Side-chain swaps in an antibody against a HicA family toxin

The surface covered by this antibody lies where the end of one target helix meets the C-terminal helix and neighbouring loops. It offers a hydrophobic patch of valine and leucine, bordered by charged side chains and exposed backbone. The target is an addiction module toxin of the HicA family from Actinomycetota, and the binder is an Fv whose chains, VH and VL, are each numbered sequentially. None of these binders was made or assayed; all structures and outcomes are predictions.

Target sequence: MSPSHIPIASGPQVVTALKRVGFEHVRTKGDHAKLRRGERTVIVPLHKELKRGTTSSILKQAGLSADELRDLL

Starting design: VH: EVQLVQSGAEVKKPGASVKVSCKASGYDITTHFLHWVRQAPGQGLEWIGYIFVKMDVATYRRKFQGRVTMTADTSTSTVYMELSSLRSEDTAVYYCARRRSGGGRKGFAYWGQGTLVTVSS VL: DVQVTQSPSSLSASVGDRVTITCRSSQSALSYNGKDALSWYLHKPGKAPQLLIYEASTRASGVPDRFSGSGSGTDFTLTISSLQPEDFATYYCQQDDGVLSTFGQGTKVEIK

In the starting model, VH Phe33, Phe52, Met55 and Val57 covered the patch formed by target Val21, Leu64 and Leu72. At its border, VH Lys54 formed a salt bridge with target Glu68, CDR-H3 hydrogen-bonded to the backbone of target Arg70 and Asp71, and VL Tyr32 rested against target Pro7, Arg70 and Leu73.

1. Swapping VL Asp36 to Asn in CDR-L1 gave a large predicted gain. Neither residue had a steady contact with the target, but the interface shifted elsewhere. VH Gly104 moved its backbone hydrogen bond from target Arg70 to Asp71, VH Gly102 bonded to Arg70, and VL Tyr32 reached target Ile8. VH Arg99 no longer sat near the like charge of target Arg20, while VL Gly98 lost its bond to that arginine. Removing the negative charge may have let the loops settle differently. The swap was carried forward.

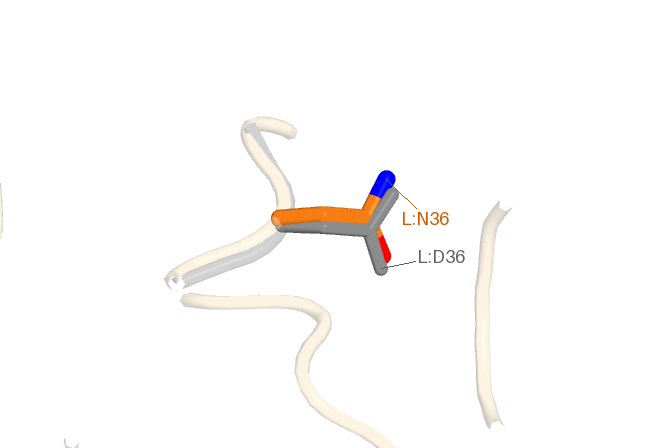
VL Asp36 to Asn, with the old binder laid onto the new pose, the old side chain gray and the new one orange; target residues, blue in the close-ups, are too distant to appear here. Only one of the repeated predictions is pictured each time, with dashes for its possible hydrogen bonds; the description keeps to bonds found in a majority of the models.

2. With VL Tyr32 to Asn, also in CDR-L1, predicted binding was weaker than for the best design so far. The tyrosine had lain against target Pro7, Ile8 and Leu73, whereas asparagine met Gln13 and Leu73. A short polar amide was probably a poor cover for these nonpolar residues, and tyrosine stayed.

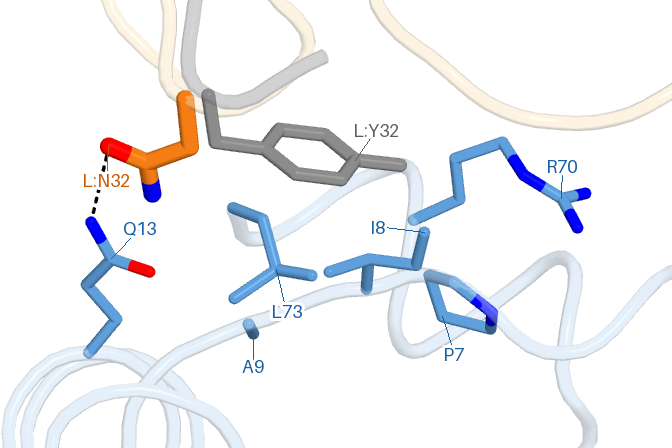
VL Tyr32 to Asn, with target Pro7, Ile8, Gln13 and Leu73 among the residues shown.

3. The CDR-L1 mutant VL Ser31 to Asp came out behind in the prediction and was dropped. Neither serine nor aspartate held a steady contact with the target, so the contacts do not explain the result.

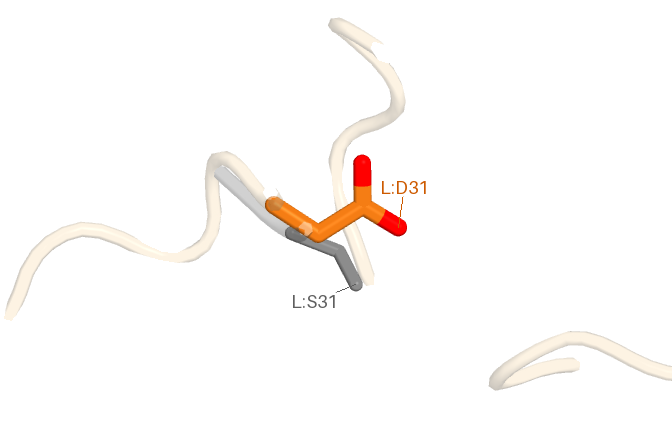
VL Ser31 to Asp, with the old binder overlaid on the new pose and no target residue near enough to draw.

4. Changing VH Arg105 to Leu in CDR-H3 caused a large predicted loss. The arginine had been close to the like charge of target Arg20, but it also hydrogen-bonded to the backbone of target Leu73, which a leucine side chain cannot do. The mutant could not be placed reliably on the target, so any role for that bond remains an inference. Arginine was retained.

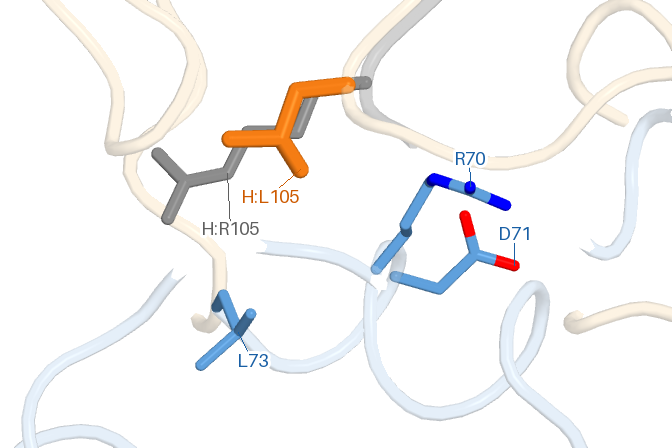
VH Arg105 to Leu beside target Arg70, Asp71 and Leu73.

5. VL Asp97 to Trp, in CDR-L3, weakened predicted binding and was not kept. Aspartate had only grazed target Arg20, while tryptophan leaned on target Leu73. New hydrogen bonds ran from VH Arg105 and VL Asn33 to the target backbone, but those from VH Arg99 to target Asp71 and VH Gly102 to target Arg70 disappeared, and VL Tyr32 traded target Pro7 for Gln13. Accommodating the bulky ring may have cost more than its contact returned.

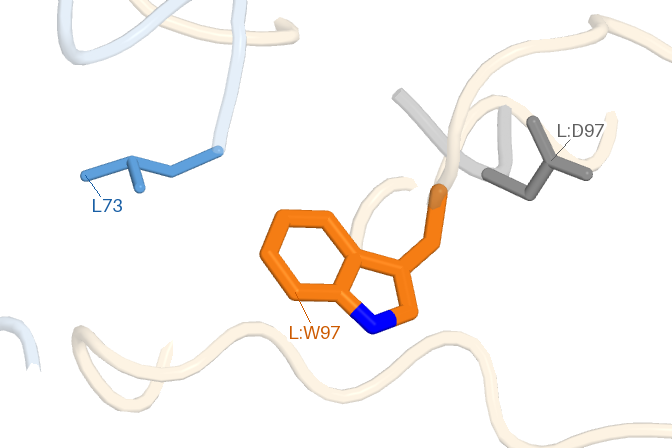
VL Asp97 to Trp, shown with target Leu73.

6. A predicted gain followed the swap of VH Met55 to Phe in CDR-H2. Both side chains nestled against target Val21, Arg37 and Leu64, although the backbone hydrogen bond to Arg37 was absent from this mutant's model. With the same neighbours, the benefit plausibly came from fit: a rigid ring offers a broad nonpolar face and has less flexibility to lose than methionine. This became the best design so far, with VL Asn36 still in place.

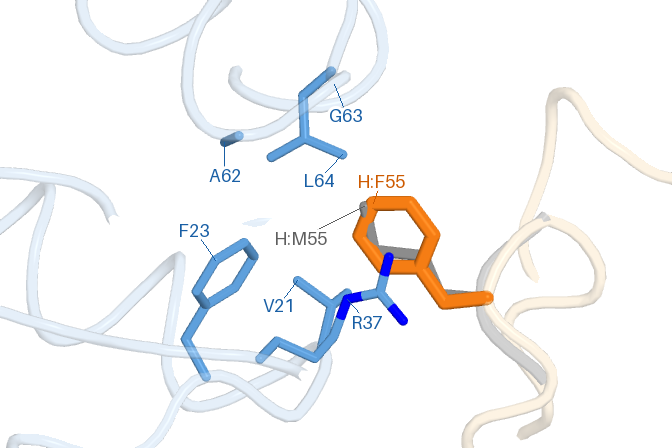
VH Met55 to Phe among target Val21, Phe23, Arg37, Ala62, Gly63 and Leu64.

7. Predicted binding was far weaker after VH Phe52 to Val in CDR-H2. The phenylalanine had spanned target Val21, Leu64 and Glu68, and with valine the modelling found no trustworthy arrangement of the complex. The short, branched side chain probably could not reach across the hydrophobic patch. The swap was discarded.

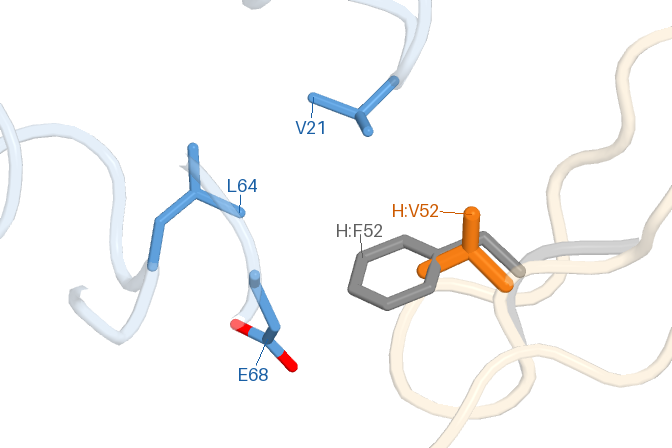
VH Phe52 to Val, with target Val21, Leu64 and Glu68.

8. VL Asp97 to Asn left the prediction essentially level. Like aspartate, the similarly sized asparagine made only glancing contact with target Arg20. In this background, the charge at this position seemed to matter less than the bulk that tryptophan had brought. The best design so far kept its aspartate.

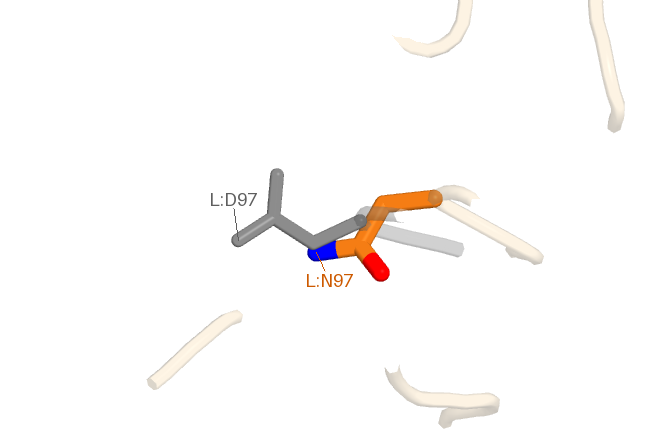
VL Asp97 to Asn, with no target residue within drawing distance.

9. The mutant VH Phe33 to Ile, in CDR-H1, came out far behind in the prediction. The ring had touched target Val21, Asp71 and Leu72, but isoleucine kept only Asp71. VH Phe52 shifted from target Leu64 to Leu72, and VH Gly104 lost its bond to target Asp71. Backbone hydrogen bonds regained with target Arg37 and Arg20 apparently could not make up for poorer coverage of the hydrophobic patch, and phenylalanine stayed.

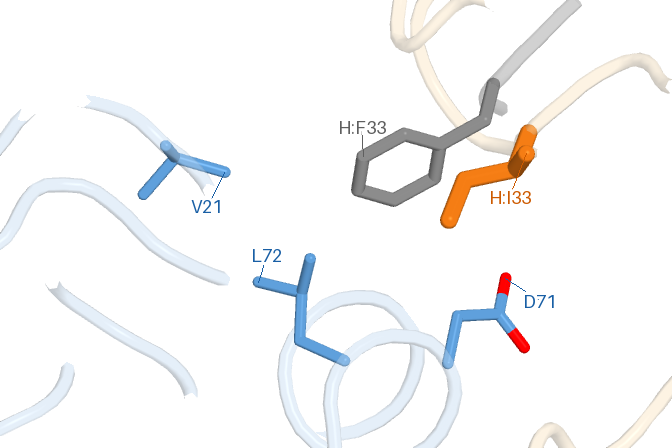
VH Phe33 to Ile next to target Val21, Asp71 and Leu72.

10. VL Ser31 to Asp, now in the design carrying VH Phe55, produced a predicted loss. Serine had brushed target Leu73, aspartate made no lasting contact, and VH Arg99 lost its hydrogen bond to the backbone of target Asp71. Since the swap fared poorly in both backgrounds, an added negative charge may be unwelcome in this part of CDR-L1. It was again set aside.

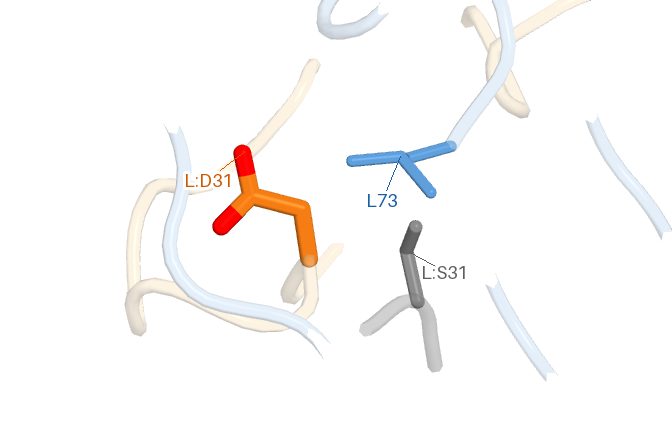
VL Ser31 to Asp, shown with target Leu73.

11. Swapping VH Gly103 to Phe in CDR-H3 made predicted binding much weaker. Glycine had skimmed target Asp67, Arg70 and Asp71. The new ring lay against Arg70, but Asp71 lost both its contact with VH Phe33 and its hydrogen bond with VH Gly104. The loop may need glycine's small size and backbone freedom to sit close to the target helix, and glycine was retained.

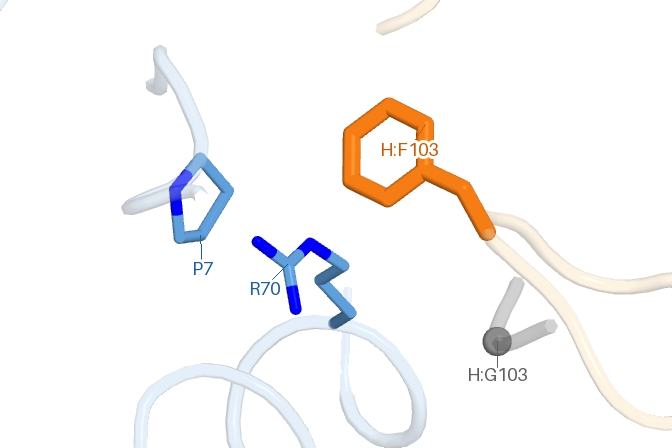
VH Gly103 to Phe, with the old binder overlaid on the new pose beside target Pro7 and Arg70.

12. VH Arg105 to Trp brought a large predicted loss and was rejected. Tryptophan removed the like-charge pairing with target Arg20, kept a hydrogen bond to the backbone of target Leu73 and added one to that of Asp71, while VH Arg99 lost its own bond there. Taken with the leucine mutant, this suggests that arginine's positive charge or flexible reach mattered beyond hydrogen bonding alone.

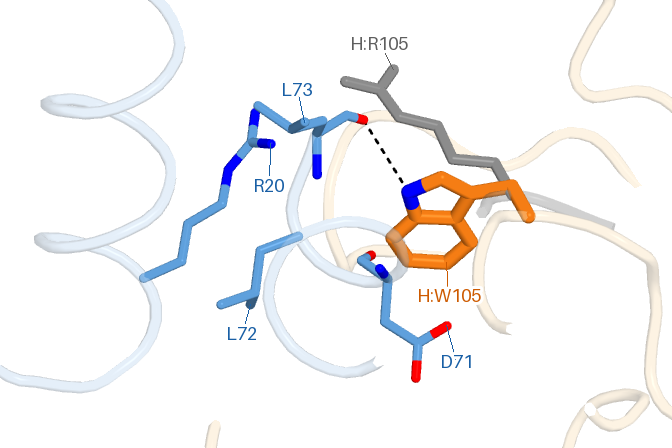
VH Arg105 to Trp among target Arg20, Asp71, Leu72 and Leu73.

13. With VH Lys54 to Asn in CDR-H2, the design came out behind in the prediction. Lysine had formed a salt bridge with target Glu68 and a hydrogen bond to the backbone of target Gly63. The shorter, neutral asparagine scarcely reached either, which probably accounts for the loss. Lysine stayed.

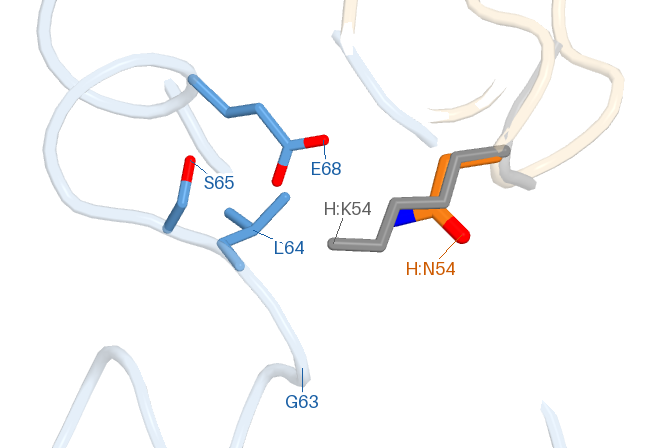
VH Lys54 to Asn beside target Gly63, Leu64, Ser65 and Glu68.

14. Changing VH Phe55 to Tyr led to far weaker predicted binding. The ring still met target Val21, Arg37 and Leu64, and the residue gained hydrogen bonds to Arg37 and the backbone of target Ala62 and Gly63. The contacts alone do not explain the loss. As methionine and phenylalanine both did better, the hydroxyl may have crowded the site or been costly to strip of water. Phenylalanine was kept.

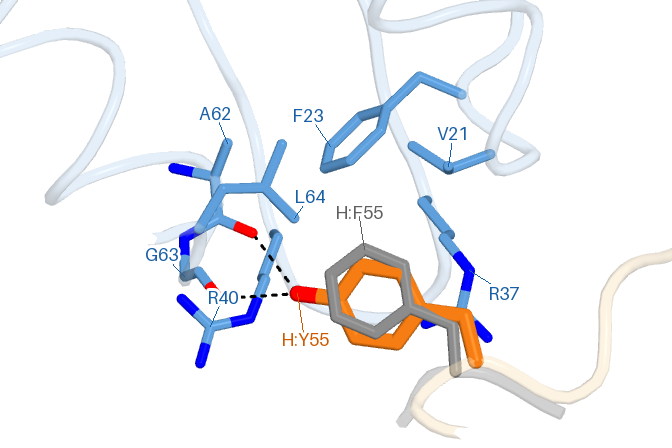
VH Phe55 to Tyr, with target residues including Val21, Arg37, Ala62, Gly63 and Leu64.

15. For VH Phe52 to Tyr, the result was a large predicted loss. Tyrosine preserved the contacts with target Val21, Leu64 and Glu68 and added a hydrogen bond to Glu68. A polar group that enters an interface gives up its bonds to water, and the new bond may not have repaid that cost. Together with the valine mutant, this points to a need for both size and nonpolar character. The swap was dropped.

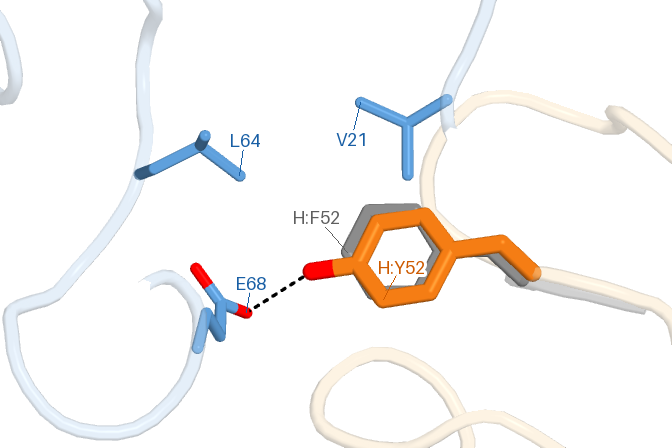
VH Phe52 to Tyr next to target Val21, Leu64 and Glu68.

16. The CDR-L3 mutant VL Asp96 to Met came out ahead in the prediction. Neither residue steadily engaged the target, but their neighbours gained contacts. VL Asp97 formed a salt bridge with target Arg20, and VL Val99 settled against target Asp71 with a hydrogen bond between their backbones. Replacing the charge with a nonpolar side chain may have repositioned the loop. This mutant became the best design so far.

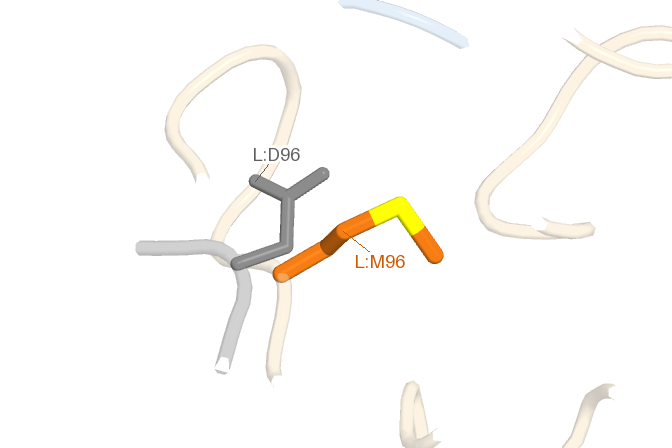
VL Asp96 to Met, with no target residue close enough to be shown.

17. Predicted binding was about the same after VL Val99 to Ile in CDR-L3. Both residues touched target Arg20, Asp71 and Leu72 and made the same backbone hydrogen bond with Asp71. VH Phe33 picked up a contact with target Glu68, but the extra carbon seemed to add little overall, and valine remained.

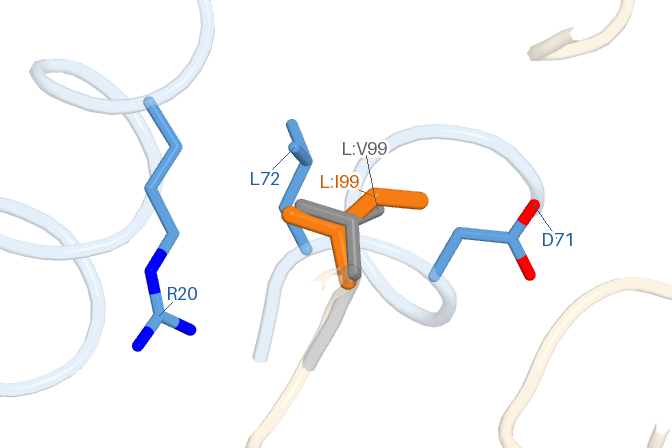
VL Val99 to Ile beside target Arg20, Asp71 and Leu72.

18. Swapping VL Tyr32 to Met made no clear difference in the prediction. Tyrosine had rested on target Pro7 and Leu73, whereas methionine lay against target Ile8, Ala9 and Glu49. A long, nonpolar side chain apparently found comparable packing where the small, polar asparagine had not. Tyrosine was left in place.

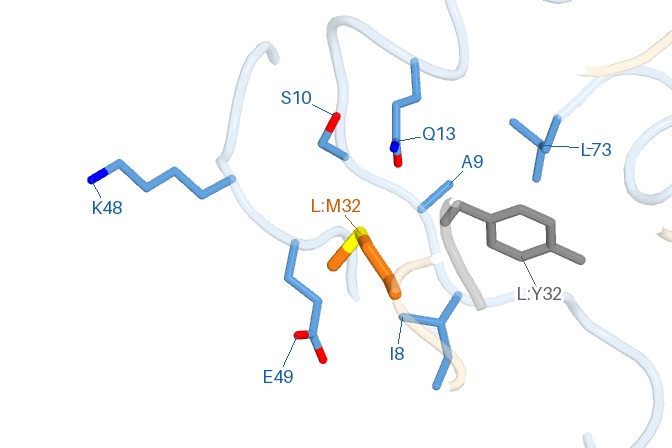
VL Tyr32 to Met, with target residues including Ile8, Ala9, Glu49 and Leu73.

The best design overall was mutant 16, which combined VL Asp36 to Asn, VH Met55 to Phe and VL Asp96 to Met. Its predicted binding was far stronger than that of the starting design, and its interface was modelled with confidence.

Final design: VH: EVQLVQSGAEVKKPGASVKVSCKASGYDITTHFLHWVRQAPGQGLEWIGYIFVKFDVATYRRKFQGRVTMTADTSTSTVYMELSSLRSEDTAVYYCARRRSGGGRKGFAYWGQGTLVTVSS VL: DVQVTQSPSSLSASVGDRVTITCRSSQSALSYNGKNALSWYLHKPGKAPQLLIYEASTRASGVPDRFSGSGSGTDFTLTISSLQPEDFATYYCQQMDGVLSTFGQGTKVEIK

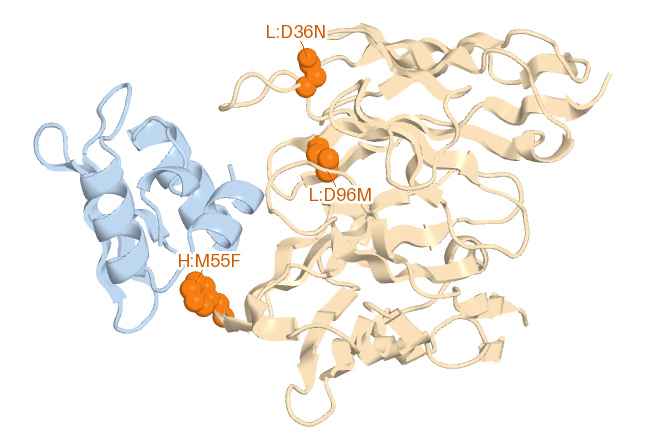
The whole final complex, with the target pale blue, the binder pale orange and the side chains that differ from the start as orange spheres.

Against this target, the predictions favor phenylalanines at VH 33, 52 and 55, covering target Val21, Leu64 and Leu72. Around that core they favor long, positive side chains: VH Lys54 for target Glu68, and VH Arg105 for the backbone of target Leu73. VH Arg99 also engaged target Asp71, though it was never swapped. At the edge, VL 32 suited tyrosine or methionine, and VL 99 valine or isoleucine. Neutral residues in place of aspartate at VL 36 and 96 appeared to help indirectly, with the latter swap bringing VL Asp97 into a salt bridge with target Arg20.

The predictions argue against smaller side chains at VH 33 or 52, tyrosine at VH 52 or 55, and neutral replacements at VH 54 or 105. They also disfavor bulky rings at VH 103 or VL 97, aspartate at VL 31 and asparagine at VL 32. Above all, they favor keeping the hydrophobic patch under nonpolar rings, even where a hydroxyl would offer extra hydrogen bonds.